# Notebook: a nanobody against a bacterial response regulator

The target is a bacterial response regulator, possibly one domain of the full protein: MTTATSGDRTLHILLIEDDEVDVMNVRRAFQKNHIANPLYVATNGLEGLEMLRNGAVPEGRRLVLLDLNLPKMNGIEFLRVLRADPELRTVSVVVLTTSADERDKIDAYNLNVAGYLLKPVTFINFVEVMATLNKYWTLVEMP

The starting nanobody, with residues numbered sequentially along each chain: QVQLQESGGGLVQPGGSLRLSCAASGTITDETSMGWYRQAPGKERELVASIGGRDKTKYAESVEGRFTISRDNVKNTLYLQMNSLKPEDTAMYYCRDYNTASWGQGTQVTVSS

Co-folded model of the target and the binder:
Amino acid sequence: MTTATSGDRTLHILLIEDDEVDVMNVRRAFQKNHIANPLYVATNGLEGLEMLRNGAVPEGRRLVLLDLNLPKMNGIEFLRVLRADPELRTVSVVVLTTSADERDKIDAYNLNVAGYLLKPVTFINFVEVMATLNKYWTLVEMP
Amino acid sequence: QVQLQESGGGLVQPGGSLRLSCAASGTITDETSMGWYRQAPGKERELVASIGGRDKTKYAESVEGRFTISRDNVKNTLYLQMNSLKPEDTAMYYCRDYNTASWGQGTQVTVSS
Repeated sequence: MTTATSGDRTLHILLIEDDEVDVMNVRRAFQKNHIANPLYVATNGLEGLEMLRNGAVPEGRRLVLLDLNLPKMNGIEFLRVLRADPELRTVSVVVLTTSADERDKIDAYNLNVAGYLLKPVTFINFVEVMATLNKYWTLVEMP
Repeated sequence: QVQLQESGGGLVQPGGSLRLSCAASGTITDETSMGWYRQAPGKERELVASIGGRDKTKYAESVEGRFTISRDNVKNTLYLQMNSLKPEDTAMYYCRDYNTASWGQGTQVTVSS
């Protein structure tokens, strides 16, 4: 099994979240558990799209952690634009939810969501979702 | 917590030049992603230029060829060199650190004919 090597194999994680506490929860989970993957933060859907298009989040292997309740461009609008863009349509998205009931409603939009994380994000639930997505090997930890 | 402080704005005649600086309280590396935004009165904030990993840059169409974004990792400073300034470049200019989601307080650029 190859380890994470160059930037073109590294999983870049974009968190789209406007709540500072929720952002800090993700940072702390990464720091405390030695997840070295680059983390980028956008506070609304428009900024998130911009960062994916302008190279702020490097091309290659990318995962979006998406909160749906965002100012300017909410998460559903973001997903629709993302899936319509020929350059971005295959980017993996994990939706951050506040309840299990939200999953069924979001699935009804048929927007190819790769997974769901119940907030608050912790290392354990993040790893569980990543394992389900067969992406655990892309988490960089330097023993 | 990264803090960002812009400077270098001012009043300039059309065709003139300005260099904006954004000092970061934290470390800037070759992998830090940052950008410059501007907001004119009555308009929404818009991207002007960005610099990502390995110094990959992107520019808004309206400024391409006239503006240059760069960073100095020793000084932990992001720059925007603005040449051939036009009245439509008049705006408050803000620095953005994409990794920390930080914004600066802004520096005013006024191009007056």

Every structure, contact and change in binding below is computed by a model that judges predicted interfaces; none has been measured.

## CDR3 and CDR1 against Val41 and Ala56

The first design carries Y98D, in CDR3. In the starting design, which is the first parent, Tyr98 packs on the target's Met51 and Ala56, while its backbone pairs with the backbone of Val41. Consider Y98D, which is predicted to worsen binding. The parent stays. The model finds no reliable placement for Asp98, so its contacts are unknown. A likely reason is that a small, charged side chain is a poor replacement for a large aromatic one beside Met51 and Ala56.

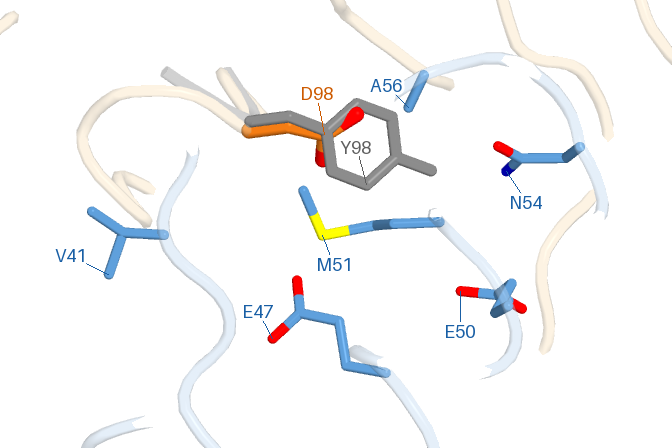
Y98D, laid onto the earlier design's pose, with the old side chain in gray, the new one in orange and target residues including Val41, Met51 and Ala56 in blue. Here and below, any dashes link polar atoms that lie close in one sampled model; the text follows the consensus of the predictions, so the two can differ.

The next design joins two substitutions, S33W + N99E. Ser33, in CDR1, hydrogen-bonds to the backbone of target Ala56 and packs against that residue. Asn99, in CDR3, uses its side chain to hydrogen-bond to the backbone of Leu39, its own backbone to hydrogen-bond to Arg27, and also packs on Tyr40. Logged S33W + N99E. Predicted affinity for the target: worsened. The parent is kept, and neither new side chain is placed with confidence. Trp33 is far bulkier than serine and Glu99 adds a negative charge; either could be at fault, and this design cannot separate them.

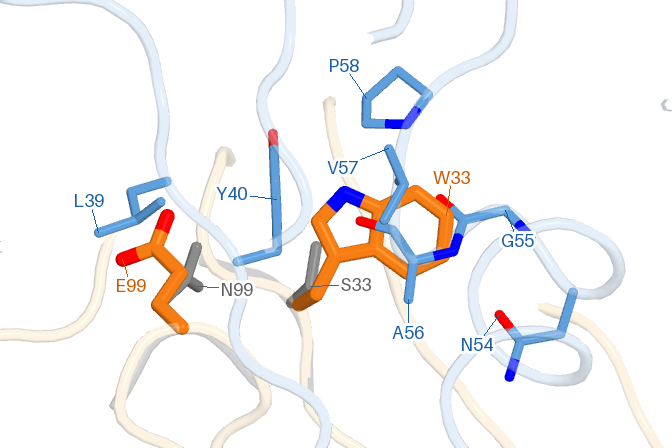
S33W and N99E, laid onto the earlier design's pose, near target residues including Leu39, Tyr40 and Ala56.

Y98F + A101R changes two CDR3 residues. Tyr98 has the contacts described above, and Ala101 packs on target Val41. With Y98F + A101R, the binder likely ranks below the parent, which therefore stands. The pose is uncertain at both positions. Phe98 keeps the ring and loses only the hydroxyl, whereas Arg101 puts a long, charged side chain where a small nonpolar one sat. The arginine may be the larger disturbance, but the pair leaves that open.

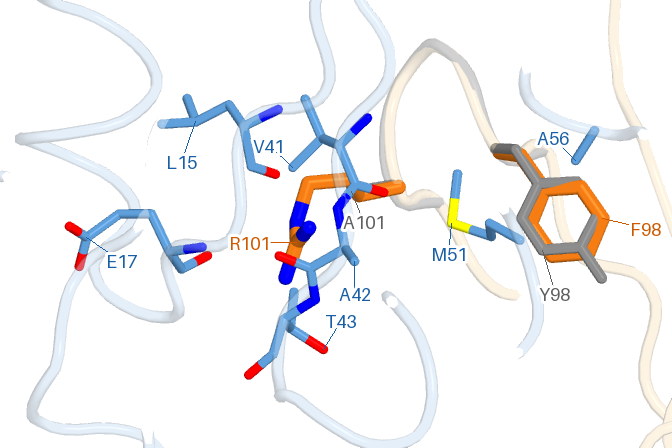
Y98F and A101R, laid onto the earlier design's pose, near target residues including Val41, Met51 and Ala56.

N99A tests Asn99 by itself, with its side-chain hydrogen bond to the backbone of Leu39. Evaluated N99A. This binder is predicted to bind more weakly than the parent, and the substitution is dropped. Ala99 has no dependable pose. Alanine has no polar group with which to replace the amide's hydrogen bond, which probably explains the loss.

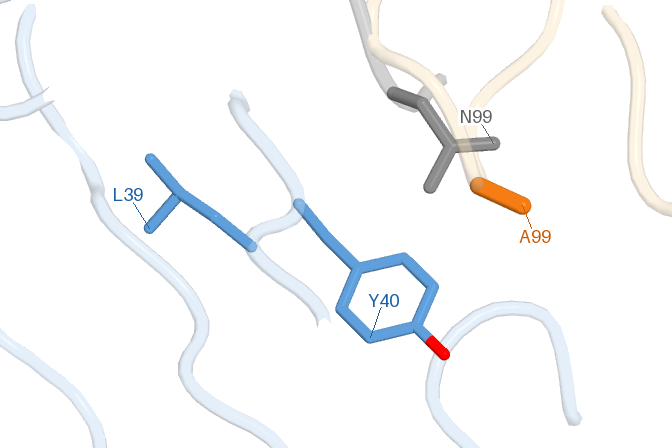
N99A beside target residues Leu39 and Tyr40.

S33G + R96Y returns to CDR1 and adds a CDR3 position. Ser33 bonds to the backbone of Ala56; Arg96 forms a salt bridge with target Glu47. My guess, from the model, is that S33G + R96Y weakens binding. The parent is unchanged. Neither replacement settles into a trustworthy position. Glycine has no hydroxyl and tyrosine has no positive charge, so both original interactions are probably lost, though their shares cannot be told apart.

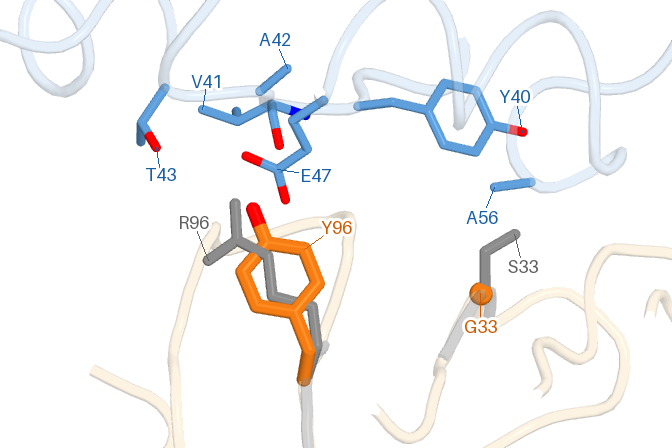
S33G and R96Y, laid onto the earlier design's pose, near target residues including Glu47 and Ala56.

Y98H tries another ring at Tyr98, the residue packed on Met51 and Ala56. Consider Y98H, which is predicted to worsen binding; the parent remains in place. His98 cannot be located confidently. Histidine is aromatic but smaller and more polar than tyrosine, and so probably fills this partly greasy site less well.

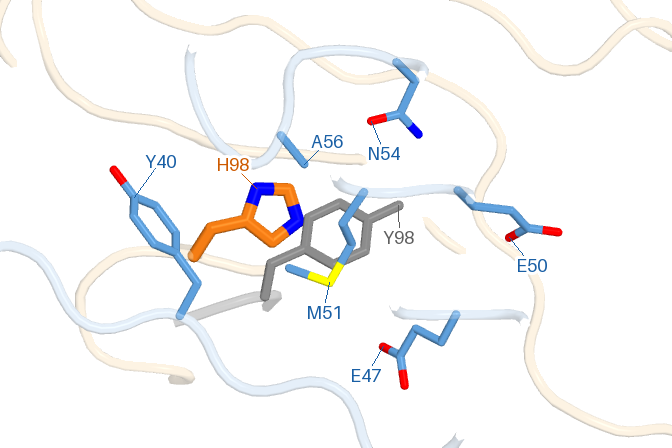
Y98H near target residues including Tyr40, Met51 and Ala56.

## CDR2 at Asn54

S50N enlarges a polar CDR2 side chain. Ser50 hydrogen-bonds to the side chain of target Asn54. Logged S50N. Predicted affinity for the target: improved. The substitution is carried forward, making this design the new parent. Asn50 now hydrogen-bonds to the backbone of Asn54, while framework Leu47 gives up its packing on Glu50. The longer amide side chain probably suits this polar spot better than the short hydroxyl.

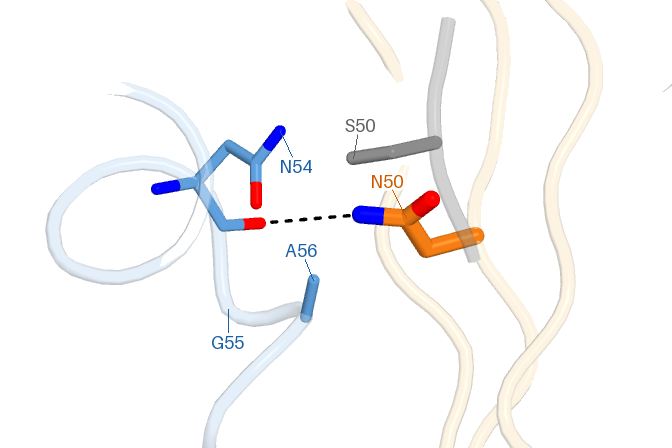
S50N near target residues Asn54, Gly55 and Ala56.

## CDR3 along Leu39, Tyr40 and Val41

N99L is made on the S50N parent, where Asn99 still bonds through its side chain to the backbone of Leu39 and through its own backbone to Arg27. With N99L, the binder likely ranks far below the parent, so asparagine is retained. Leu99 has no well-defined contacts. Leucine is similar in size to asparagine but cannot hydrogen-bond through its side chain, which points to polarity, not bulk, as the missing feature.

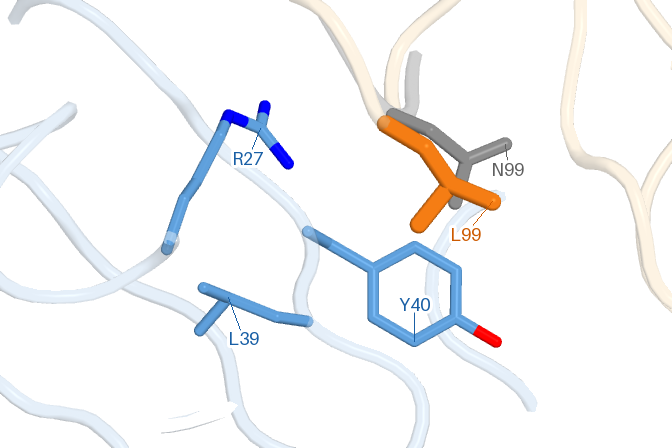
N99L near target residues Arg27, Leu39 and Tyr40.

R96T + T100P alters two CDR3 residues. Arg96 holds its salt bridge with Glu47, and Thr100 makes only slight contact with target Arg27. Evaluated R96T + T100P. This binder is predicted to bind much more weakly than the parent, which is kept. Both new residues are poorly resolved. Threonine cannot replace arginine's charge, and proline may stiffen the loop; the design does not show which matters more.

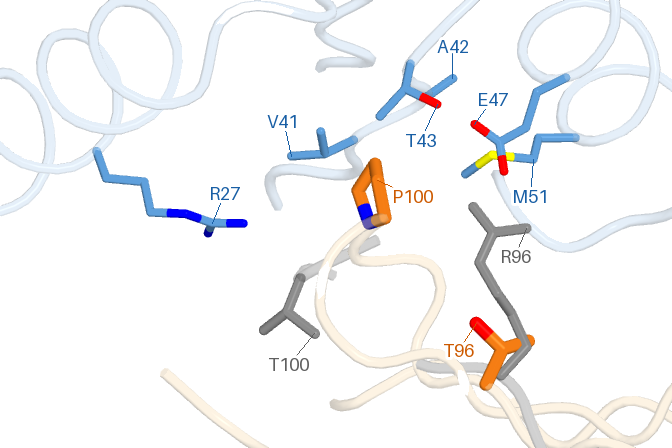
R96T and T100P, laid onto the earlier design's pose, near target residues including Arg27 and Glu47.

A101T makes a modest change at Ala101, which packs on Val41. My guess, from the model, is that A101T weakens binding. The alanine stays in the parent. Here the pose is clear, and Thr101 still packs on Val41, so the listed contacts do not explain the drop. The extra size or polarity of threonine may be unwelcome there.

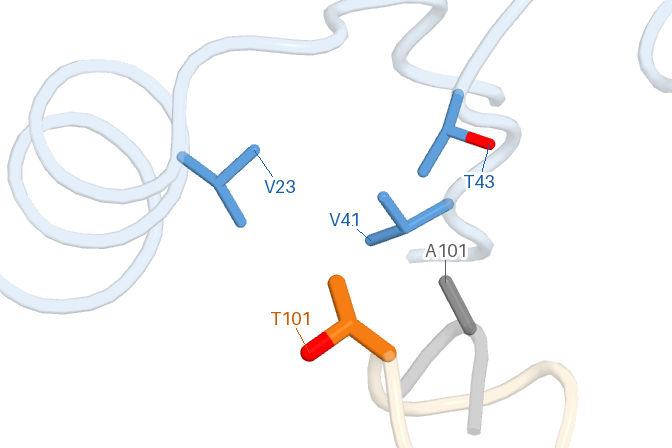
A101T near target residues Val23, Val41 and Thr43.

T100V swaps a hydroxyl for a methyl group at Thr100, whose only contact is a light one with Arg27. Consider T100V, which is predicted to worsen binding. The parent holds. Val100 makes the same light contact, so the interface gives no clear reason for the result.

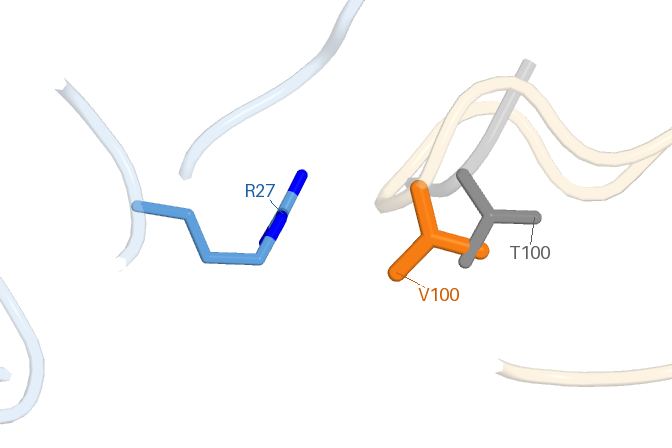
T100V near target residue Arg27.

Y98V offers a nonpolar side chain without a ring at Tyr98, which still packs on Met51 and Ala56. Logged Y98V. Predicted affinity for the target: worsened, by a large margin. Tyrosine is kept. Val98 has no dependable placement. Valine is hydrophobic but much smaller than tyrosine, so greasiness without aromatic bulk is probably not enough.

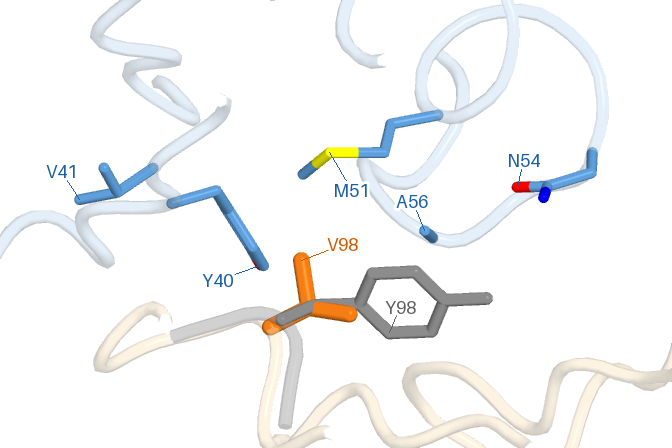
Y98V near target residues including Val41, Met51 and Ala56.

## CDR1 and CDR2 around Tyr40, Asn54 and Pro58

S33I changes Ser33 alone. In the current parent this serine packs on Tyr40 and hydrogen-bonds to the backbone of Ala56. With S33I, the binder likely ranks far below the parent, and the serine remains. Ile33 is not confidently placed. Isoleucine is larger and has no hydroxyl, so it cannot make the serine's hydrogen bond.

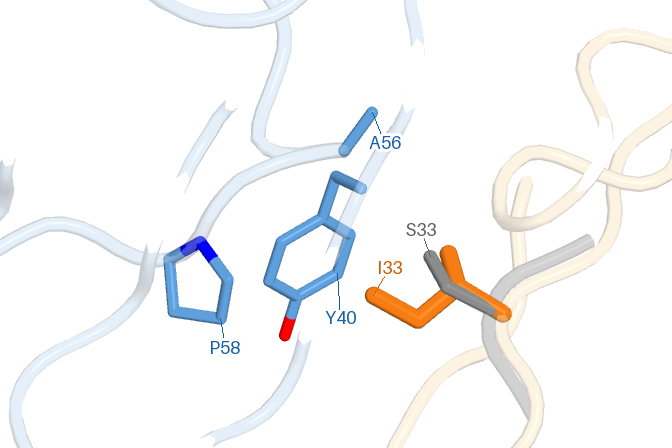
S33I, laid onto the earlier design's pose, near target residues Tyr40, Ala56 and Pro58.

E31N + G53P changes one residue in CDR1 and one in CDR2. Neither Glu31 nor Gly53 has a steady contact with the target. Evaluated E31N + G53P. This binder is predicted to bind more strongly than the parent, and both substitutions are carried forward. Asn31 now lightly touches Tyr40, and Pro53 packs on target Pro58. The new nonpolar contact between prolines may help, as may the loss of glutamate's charge, but the two effects are not separated.

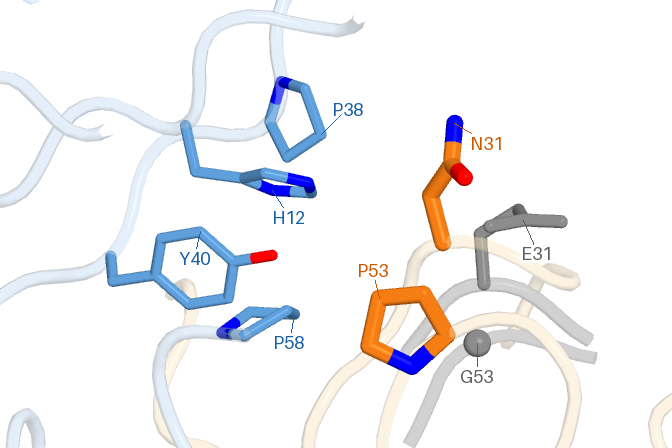
E31N and G53P near target residues His12, Pro38, Tyr40 and Pro58.

N31D + N50S revisits two positions already changed. Asn31 lightly touches Tyr40; Asn50 hydrogen-bonds to both the backbone and the side chain of Asn54. My guess, from the model, is that N31D + N50S weakens binding greatly. The parent keeps both asparagines. Asp31 has no steady contact, Ser50 keeps only the bond to the backbone of Asn54, and Leu47 packs on Glu50 again. The lost hydrogen bond and the added negative charge are both plausible causes.

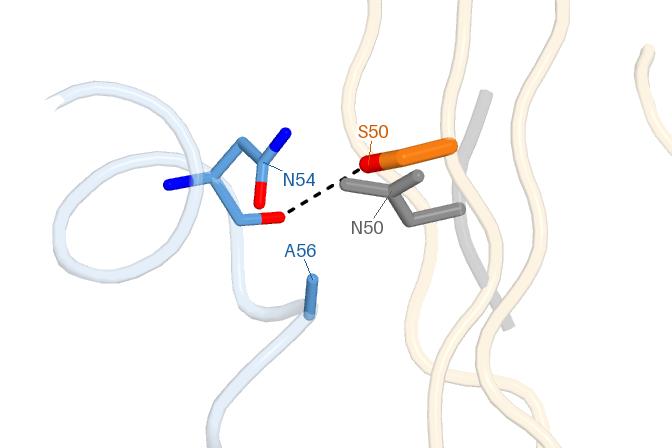
The N50S substitution near target residues Asn54 and Ala56.

K58N shortens a CDR2 side chain. Lys58 hydrogen-bonds to the backbone of target Arg53 and packs on Asn54. Consider K58N, which is predicted to improve binding. It becomes part of the new parent. Asn58 only grazes Asn54 and Gly55, so the contacts alone would not suggest a gain. One possibility is that removing lysine's positive charge eases repulsion with nearby Arg53.

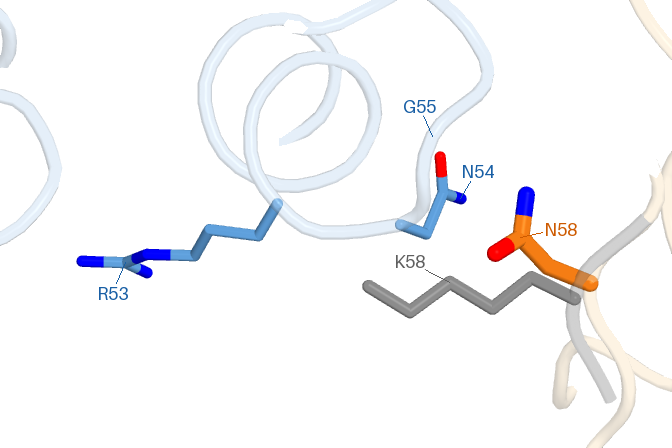
K58N near target residues Arg53, Asn54 and Gly55.

## CDR3 at Leu39

N99L is tried once more, now on the parent containing K58N. Asn99 makes the same hydrogen bonds to Arg27 and the backbone of Leu39. Logged N99L. Predicted affinity for the target: worsened, again by a large margin. The parent stands. Leu99 has no confident pose here either, and the likely reason is unchanged: its side chain cannot supply the polar interaction.

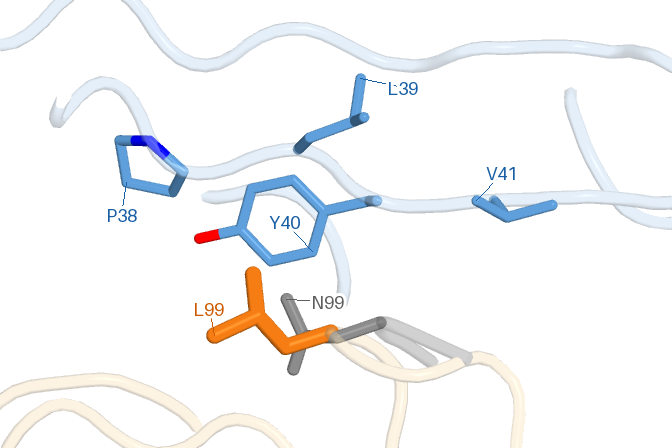
N99L near target residues Pro38, Leu39, Tyr40 and Val41.

## The final design

The overall best is the K58N design, which carries E31N, S50N, G53P and K58N together and is predicted to bind far more strongly than the starting nanobody: QVQLQESGGGLVQPGGSLRLSCAASGTITDNTSMGWYRQAPGKERELVANIGPRDKTNYAESVEGRFTISRDNVKNTLYLQMNSLKPEDTAMYYCRDYNTASWGQGTQVTVSS

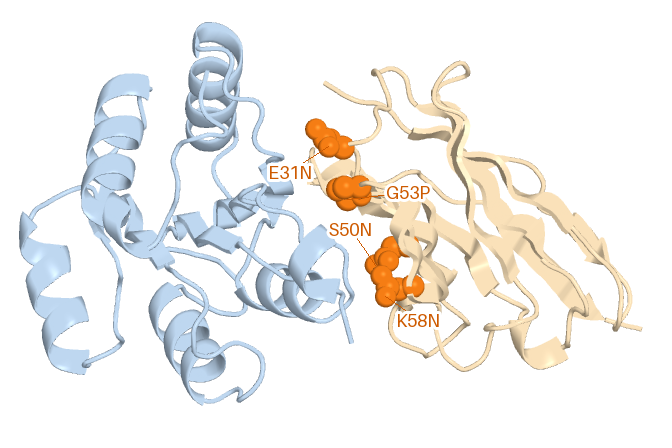
The whole final complex, with the target in pale blue, the binder in pale orange and the side chains that differ from the start as orange spheres.

## What this target wants from a binder

The predictions favor a CDR3 that keeps four residues. Position 98 calls for tyrosine against Met51 and Ala56: aspartate, histidine and valine each fall short alone, while phenylalanine was tried only beside A101R. Position 99 needs asparagine's polar side chain at the backbone of Leu39; alanine and leucine both lose out. Position 101 favors small alanine beside Val41, since even threonine is predicted to be worse. Arginine at 96 suits acidic Glu47, and in the final model Glu50 as well, but its replacements always came with a second change.

In CDR1, position 33 favors a small side chain with a hydroxyl, able to bond to the backbone of Ala56; isoleucine alone is predicted to be much worse. In CDR2, asparagine at 50 suits Asn54, and asparagine at 58 is preferred to lysine despite making fewer contacts. Proline at 53 and asparagine at 31 look useful, though their gain was seen only as a pair.

What to avoid, on these predictions, is a nonpolar side chain at 99, a small or charged one at 98, and bulk at 33. Negative charge at 31 is a weaker caution, because it was never tested alone. Threonine at 100 is best left in place, even though its contacts do not show why.